Interviewer: A proline sits in an exposed loop of this target, a possible rhodanese-related sulfurtransferase from Pseudomonadota. The binder facing it is an antibody Fv, numbered sequentially along each chain.

The target is: MKKFDELMNVSSEIKNISVDEAKEKLNDPNVQFIDVRDKNSFESETIGNAVNLERGLLEFYLADGSPLENEMFKKNPDKEYIVFCGLGGQSTLATKTMQDMGIKNVKNMTGGMTAWKDKK

The starting antibody is: VH: QVQLVQSGAEVKKPGSSVKVSCKASGGKFSYDGFSWVRQAPGQGLEYLGWIVLSTANIKYNEKFKGRVTITADKSTSTAYMELSSLRSEDTAVYYCARSPGGSSTFDPMAYWGQGTMVTVSS VL: DVVMTQSPLSLPVTLGQPASISCRSSQSLPKFLGHIFLYWFQQRPGQSPRRLIYKASDRSSGVPDRFSGSGSGTDFTLKISRVEAEDVGVYYCMQSLYSPETFGQGTKLEIK

This is the structural model for those sequences.
């Protein structure tokens, strides 16, 4: 079975963005935040105009011709997508998945919601 | 209880537009799906499209070739359907329908509004 | 577009007798994530449609157990075990697997 450190080495294969940099883009119309947490976490609190694409269904939201296909990616191929979860772990894997599925400009927000809510 | 209340009947001239509203109560507005279906007099049901705000997913029946625009306003819990470049064959009752659970694909059209008659005549 | 073909289009039935409505899709509707994307709706005279059946066989909330759905692939059936006067109306099947979503032509159920 793959070791955890080997799994998370995928972080070097993606683009990452800090919370501080992501906050600067909060109101940028060319940026879309994507919350990959569950529905309850999203409904409790999320970032700005984030959309909720739960990690467990992500490939189905992306795949061309999927019954769950989300057309935002076809309609907005040049947008910057900032992906987050609670701590940045699942969103690291989600960002890799989005890149492999063909999303050109996607970044993982390191530290997730926990870092976002930190008053630094 | 889940309820859907639509705007009143409209009479329109060819070439104009109509915007039908669907006010939702109960449930989780931003996470549920809202579909639009029409029924011409004496005819069957025809799908127009749907929206889910939480996923920002909007799908249209391409038969209408961009004449349909579906939107929603979270602050008023209201979904909208606008049909442009109206023709006499667009005369129909327009229904909104609500899909719980964040996907109009899996649990479509569980609750229906009362319908809005749109008459297009010259 | 996937064409949904209902049979019969007109169904006169004696009160208390069973009724059966067929729906055939022009393309197979395979399961996806344990779900069959076939639904049945009832429209009573002068009313909005009401969903009766989802996932080909599951009754929606408040739907009497005299209604049942079955089928897979391209062939689906709605059955009413004992027709009551309130069952008068038009019945539609619908698929949601392939965009755009499509309805059958409708089956008008009437009491003889």
């Amino acid at each position: 079975m793959k070791k955890f450190d080997e799994l998370m080495n995928v972080s070097s294969e993606i683009k990452n963005i800090s919370v501080d940099e992501a906050k600067e883009k909060l109101n940028d119309p060319n940026v879309q935040f994507i919350d990959v947490r569950d529905k309850n976490s999203f409904e409790s609190e999320t970032i700005g105009n984030a959309v909720n694409l739960e990690r467990g269904l992500l490939e189905f939201y992306l795949a061309d011709g999927s019954p769950l296909e989300n057309e935002m990616f076809k309609k907005n191929p040049d947008k910057e997508y900032i992906v987050f979860c609670g701590l940045g772990g699942q969103s690291t894997l989600a960002t890799k998945t989005m890149q492999d599925m063909g999303i050109k400009n996607v970044k993982n927000m390191t530290g997730g919601m926990t870092a976002w809510k930190d008053k630094k | 209880q889940v309820q859907l209340v639509q705007s009143g009947a409209e009479v329109k001239k060819p070439g104009s537009s109509v915007k039908v509203s669907c006010k939702a109560s109960g449930g989780k507005f931003s996470y549920d799906g809202f579909s639009w279906v029409r029924q011409a007099p004496g005819q069957g049901l025809e799908y127009l499209g749907w929206i889910v705000l939480s996923t920002a997913n909007i799908k249209y029946n391409e038969k209408f070739k961009g004449r349909v625009t579906i939107t929603a306003d979270k602050s008023t819990s209201t979904a909208y359907m606008e049909l442009s470049s109206l023709r006499s064959e667009d005369t129909a009752v327009y229904y909104c329908a609500r899909s719980p659970g964040g996907s109009s694909t899996f649990d479509p059209m569980a609750y229906w509004g009362q319908g809005t008659m749109v008459t297009v005549s010259s | 577009d996937v064409v949904m073909t209902q049979s019969p289009l007109s169904l006169p039935v004696t009160l208390g007798q069973p009724a059966s409505i067929s729906c055939r899709s022009s393309q197979s509707l395979p399961k996806f994530l344990g779900h069959i994307f076939l639904y049945w709706f009832q429209q009573r005279p002068g009313q909005s449609p009401r969903r009766l059946i989802y996932k080909a066989s599951d009754r929606s909330s408040g739907v009497p157990d005299r209604f049942s759905g079955s089928g897979s692939g391209t062939d689906f059936t709605l059955k009413i075990s004992r027709v009551e006067a309130e069952d008068v109306g038009v019945y539609y099947c619908m698929q949601s697997l392939y965009s755009p979503e499509t309805f059958g032509q409708g089956t008008k159920l009437e009491i003889k």

How are the mutants judged?

Designer: Every structure and effect is computed rather than measured, with each mutant's predicted interface compared against that of the running best.

Interviewer: What does heavy-chain lysine 28 to asparagine do?

Designer: It gives a predicted loss. This CDR-H1 lysine rests against the target's helical Glu43, so its length and positive charge may matter. The mutant has no reliable pose to check that against.

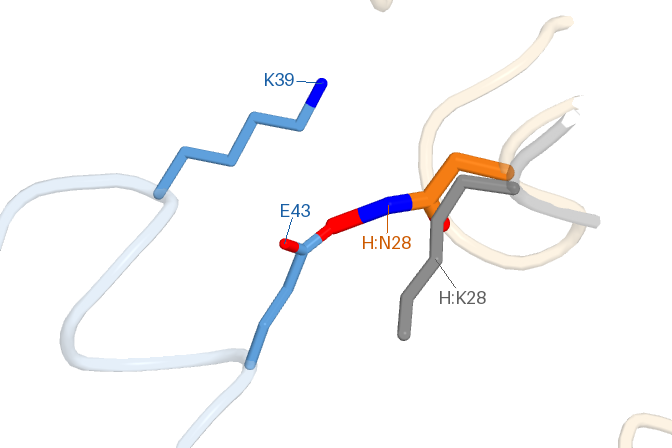
Heavy-chain lysine 28 to asparagine near target Lys39 and Glu43, with the old side chain gray, the new one orange and target residues blue. Only one of the repeated predictions is pictured each time, with dashes for its possible hydrogen bonds; some don't hold up in repeat predictions, and the text doesn't count them.

Interviewer: And heavy-chain asparagine 57 to serine?

Designer: That is predicted to weaken binding. From CDR-H2, the asparagine lies against target Asn70 and hydrogen-bonds to the backbone of Glu69 and Glu71. Serine may be too short to do the same, though its placement is uncertain.

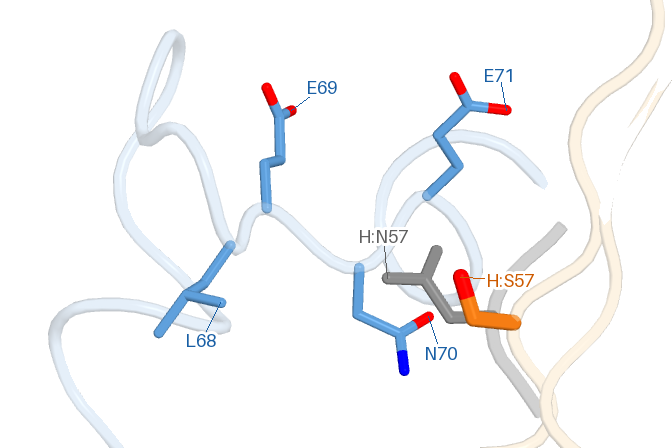
Heavy-chain asparagine 57 to serine, beside target Leu68 through Glu71.

Interviewer: Heavy-chain serine 54 to alanine?

Designer: The predicted effect is neutral, so the start remains the running best. This CDR-H2 residue bonds to target Asn52 backbone to backbone, which needs no hydroxyl. Elsewhere, some contacts form and others lapse.

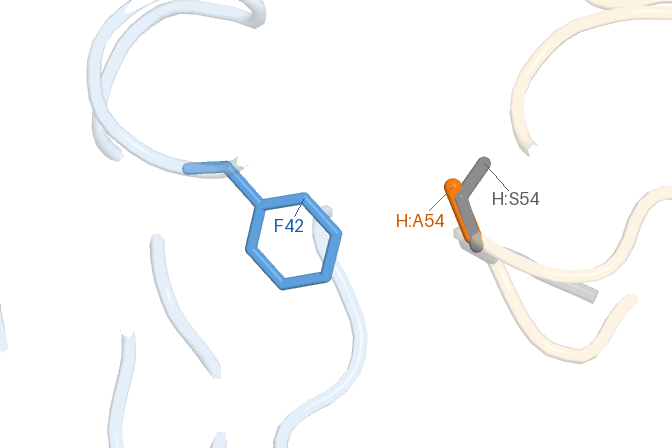
Heavy-chain serine 54 to alanine, near target Phe42.

Interviewer: What about heavy-chain tyrosine 31 to leucine?

Designer: That is a predicted gain and becomes the running best. The CDR-H1 tyrosine contacts target Lys39 and Asn52, hydrogen-bonding to the latter. Leucine gives up that bond and settles against Lys39, Phe42 and Glu43, suggesting that a compact nonpolar side chain suits this helix. Heavy-chain Ser30 also gains a hydrogen bond to target Glu43, and the heavy-chain Gly101 backbone gains one to target Lys39.

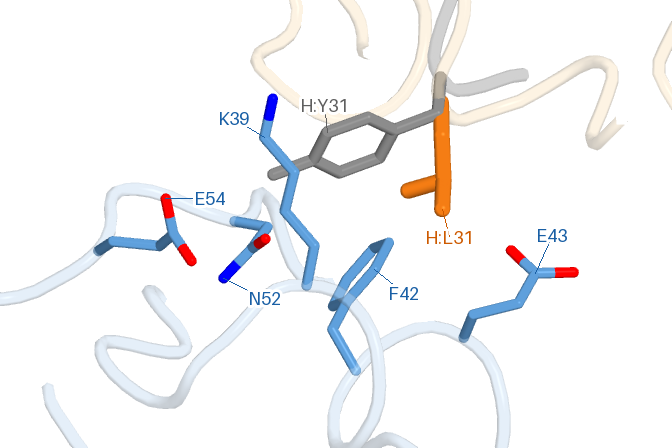
Heavy-chain tyrosine 31 to leucine, with target Lys39, Phe42, Glu43 and Asn52.

Interviewer: Heavy-chain glycine 101 to lysine?

Designer: Predicted binding hardly moves, and glycine stays. The CDR-H3 backbone bond to target Lys39 gives way to a glancing contact, apparently at little cost.

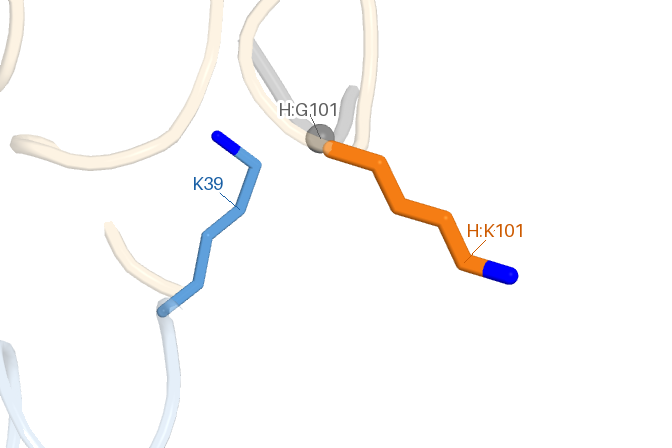
Heavy-chain glycine 101 to lysine, beside target Lys39.

Interviewer: Suppose heavy-chain leucine 31 to asparagine comes with heavy-chain isoleucine 58 to phenylalanine and light-chain leucine 33 to phenylalanine?

Designer: Together they bring a large predicted loss. Beforehand, heavy-chain Leu31 sits on the target helix, heavy-chain Ile58 grazes target Glu71 and Lys75, and light-chain Leu33 meets target Phe60. The mutant cannot be placed with confidence. Losing nonpolar contact with the helix could contribute, but no single swap can be blamed.

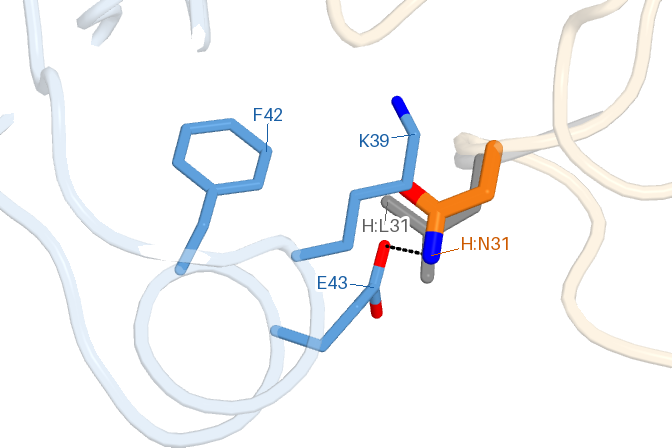
Heavy-chain leucine 31 to asparagine, with target Lys39, Phe42 and Glu43.

Interviewer: How does heavy-chain threonine 55 to glutamine fare?

Designer: It is computed to be favorable and is carried forward. Both CDR-H2 residues lie against target Leu53 and Tyr61 and make a backbone hydrogen bond to Asn70. Glutamine adds a hydrogen bond to Tyr61, probably because its amide reaches farther. Nearby, heavy-chain Lys59 gains contact with target Glu71, while heavy-chain Asn57 loses its bond to target Glu69.

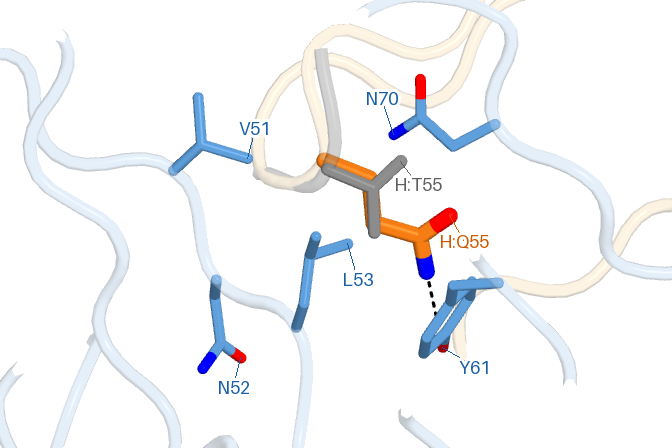
Heavy-chain threonine 55 to glutamine, among target Leu53, Tyr61 and Asn70.

Interviewer: And heavy-chain glutamine 55 to tyrosine?

Designer: The predicted effect is strongly negative. No dependable pose emerges to replace glutamine's contacts with target Leu53, Tyr61 and Asn70. A rigid ring may not fit where a flexible amide does.

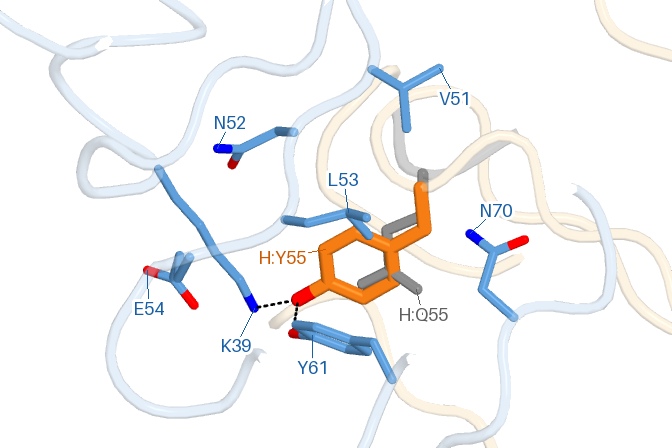
Heavy-chain glutamine 55 to tyrosine, among target Leu53, Tyr61 and Asn70.

Interviewer: Heavy-chain glycine 101 to glutamine?

Designer: That is computed to be neutral and is not kept. The backbone bond to target Lys39 survives, and the added side chain finds no partner.

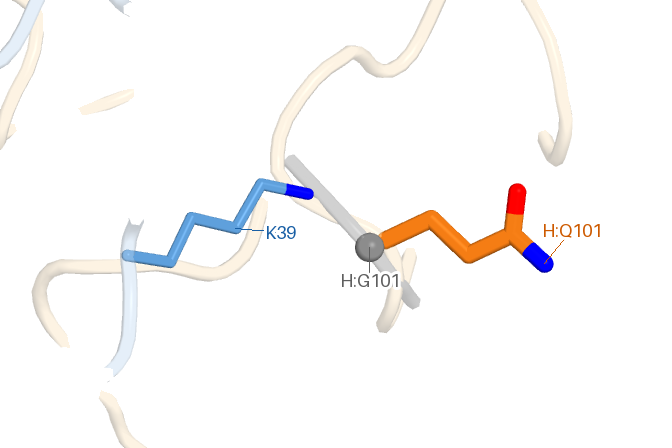
Heavy-chain glycine 101 to glutamine, beside target Lys39.

Interviewer: What of heavy-chain asparagine 57 to aspartate?

Designer: Predicted binding is about the same, so asparagine stays. Both rest against target Asn70. They are nearly identical in shape, which may count for more here than charge.

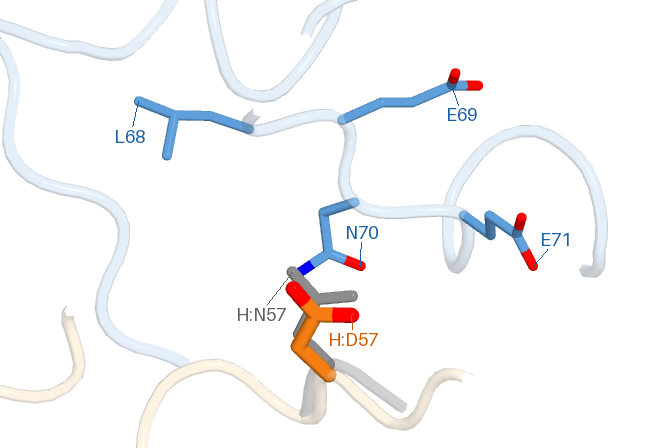
Heavy-chain asparagine 57 to aspartate, beside target Leu68 through Glu71.

Interviewer: Take these heavy-chain swaps together: serine 54 to aspartate, alanine 56 to glycine and glycine 101 to threonine.

Designer: The set is computed to be unfavorable. Position 54 keeps its contacts with target Phe42 and Asn52, and position 101 its bond to target Lys39. Without alanine's methyl group against target Val51, however, position 56 only skims the surface, and heavy-chain Gln55 loses target Leu53. Looser nonpolar packing is a plausible cause, though the swaps are not separated.

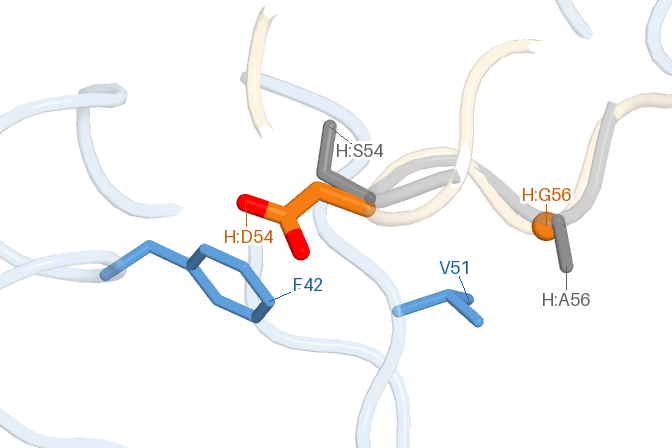
Heavy-chain serine 54 to aspartate and alanine 56 to glycine, with target Phe42 and Val51.

Interviewer: Heavy-chain phenylalanine 106 to tyrosine?

Designer: There is no clear predicted change, and phenylalanine remains. Either CDR-H3 ring leans on target Leu68, and the hydroxyl adds no bond. Heavy-chain Lys59 loses contact with target Glu71.

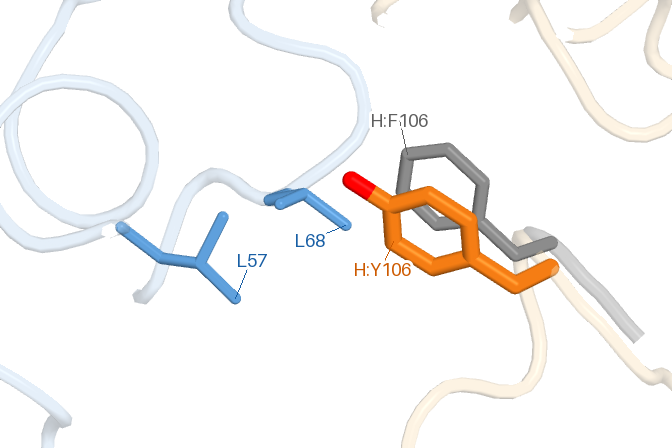
Heavy-chain phenylalanine 106 to tyrosine, near target Leu57 and Leu68.

Interviewer: What happens with heavy-chain serine 54 to glutamate?

Designer: It is predicted to weaken binding. Glutamate keeps serine's contacts with target Phe42 and Asn52 and adds a salt bridge to Lys39. But heavy-chain Gly101 loses its bond to that lysine, and heavy-chain Lys59 leaves target Glu71. Perhaps the bridge does not repay the cost of stripping water from a charged group.

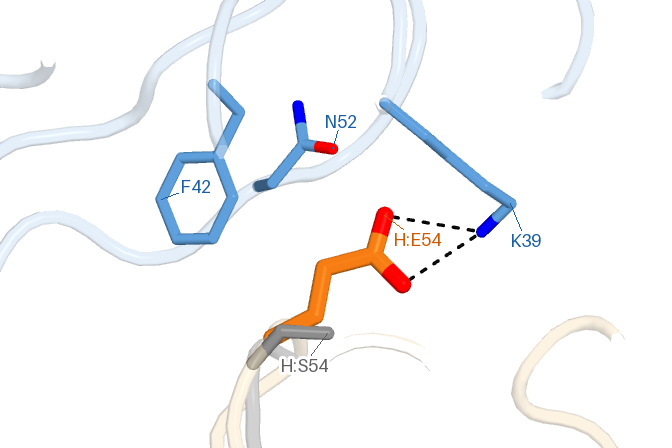
Heavy-chain serine 54 to glutamate, with target Lys39, Phe42 and Asn52.

Interviewer: Heavy-chain asparagine 57 to tyrosine?

Designer: The predicted loss is large. Tyrosine still touches target Asn70, but heavy-chain Gln55 loses its hold on target Leu53 and Tyr61, including the hydrogen bond to Tyr61. The bulky ring seems to dislodge a neighbor.

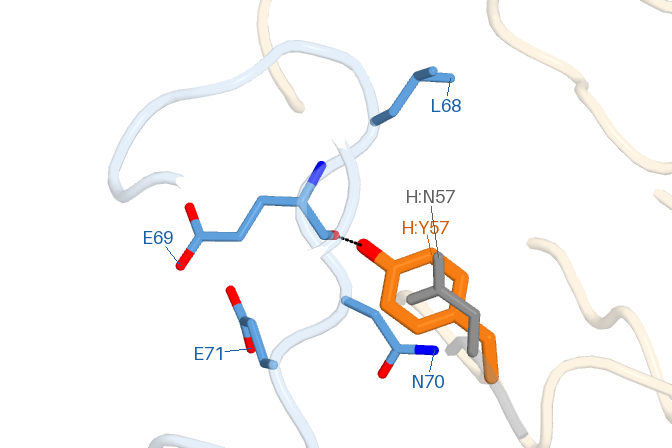
Heavy-chain asparagine 57 to tyrosine, beside target Leu68 through Glu71.

Interviewer: How about heavy-chain proline 100 to lysine and threonine 105 to valine, plus light-chain phenylalanine 37 to leucine?

Designer: The trio is predicted to strengthen binding and becomes the running best. In CDR-H3, valine trades threonine's hydrogen bond to the target Pro67 backbone for packing that spans Pro67 and Leu68. In CDR-L1, leucine reaches target Pro67, whereas phenylalanine has no lasting contact. Heavy-chain position 100 makes no stable contact either way.

Heavy-chain Asn57 and light-chain Phe32 also pick up target Leu68, and the heavy-chain Gly102 backbone bonds to target Lys39, while heavy-chain Phe106 and light-chain Leu97 let go of the proline loop. A better nonpolar fit around that loop may explain the gain, but the credit belongs to the set.

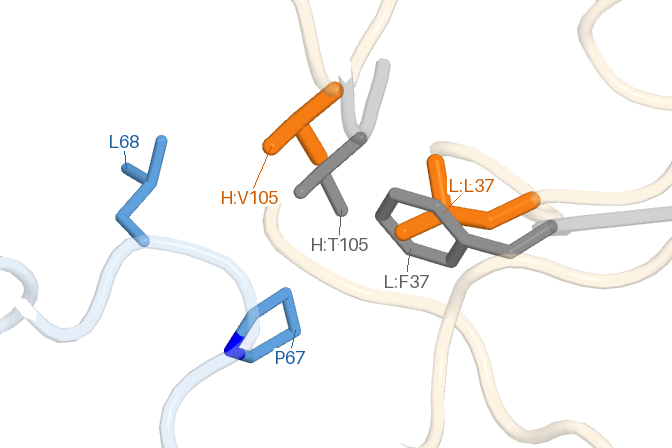
Heavy-chain threonine 105 to valine and light-chain phenylalanine 37 to leucine, with target Pro67 and Leu68.

Interviewer: And heavy-chain isoleucine 58 to phenylalanine, with light-chain phenylalanine 32 to leucine and serine 96 to leucine?

Designer: The predicted effect is negative. Light-chain position 32 keeps target Phe60 and Pro67 but loses Leu68, while the other two positions stay marginal. Heavy-chain Gly102 also loses its bond to target Lys39. The broad ring at position 32 may be missed, though no mutant isolates it.

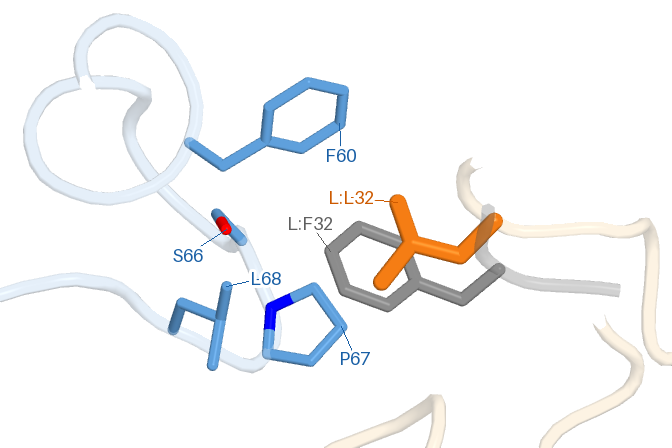
Light-chain phenylalanine 32 to leucine, with target Phe60, Pro67 and Leu68.

Interviewer: Heavy-chain leucine 31 to isoleucine?

Designer: The prediction is essentially level, so leucine stays. Both isomers sit against target Lys39 and Glu43, consistent with a preference for medium aliphatic side chains. Heavy-chain Lys28 gains a hydrogen bond to target Asn40 without evident benefit.

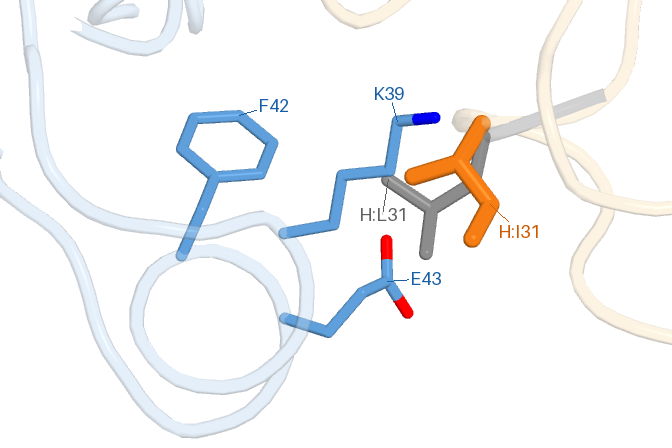
Heavy-chain leucine 31 to isoleucine, with target Lys39, Phe42 and Glu43.

Interviewer: Which design is best overall?

Designer: The one carrying heavy-chain Leu31, Gln55, Lys100 and Val105 with light-chain Leu37. It shows a large predicted gain over the start, with moderate confidence in its modelled interface.

Its sequence is: VH: QVQLVQSGAEVKKPGSSVKVSCKASGGKFSLDGFSWVRQAPGQGLEYLGWIVLSQANIKYNEKFKGRVTITADKSTSTAYMELSSLRSEDTAVYYCARSKGGSSVFDPMAYWGQGTMVTVSS VL: DVVMTQSPLSLPVTLGQPASISCRSSQSLPKFLGHILLYWFQQRPGQSPRRLIYKASDRSSGVPDRFSGSGSGTDFTLKISRVEAEDVGVYYCMQSLYSPETFGQGTKLEIK

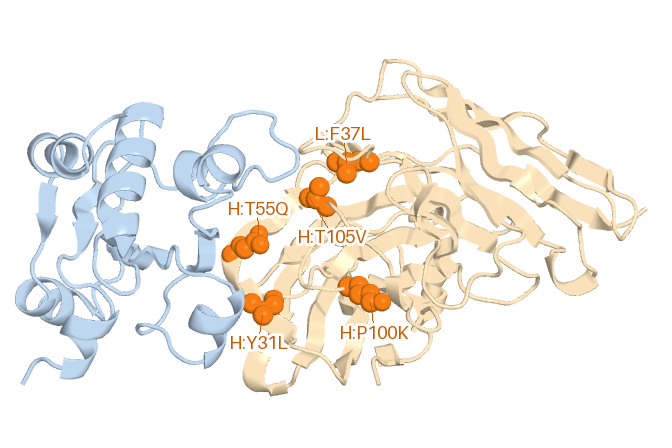
The whole final complex, with the target pale blue, the antibody pale orange and side chains that differ from the start as orange spheres.

Interviewer: So what does this target want from a binder?

Designer: At the target helix bearing Lys39 and Glu43, the predictions favor leucine or isoleucine at heavy-chain 31, with lysine kept at 28. Across target Val51, Asn52, Leu53, Tyr61 and Asn70, they favor a small neutral residue at heavy-chain 54, glutamine at 55, probably alanine at 56, and asparagine or aspartate at 57. Around target Phe60, Pro67 and Leu68, they favor nonpolar cover from heavy-chain Val105 and light-chain Phe32, Leu33 and Leu37, though that evidence comes from grouped swaps.

On the heavy chain, position 101 tolerates lysine or glutamine and 106 tolerates tyrosine, with no predicted gain. The predictions argue against glutamate at 54, serine at 57 and, above all, a bulky tyrosine at 55 or 57.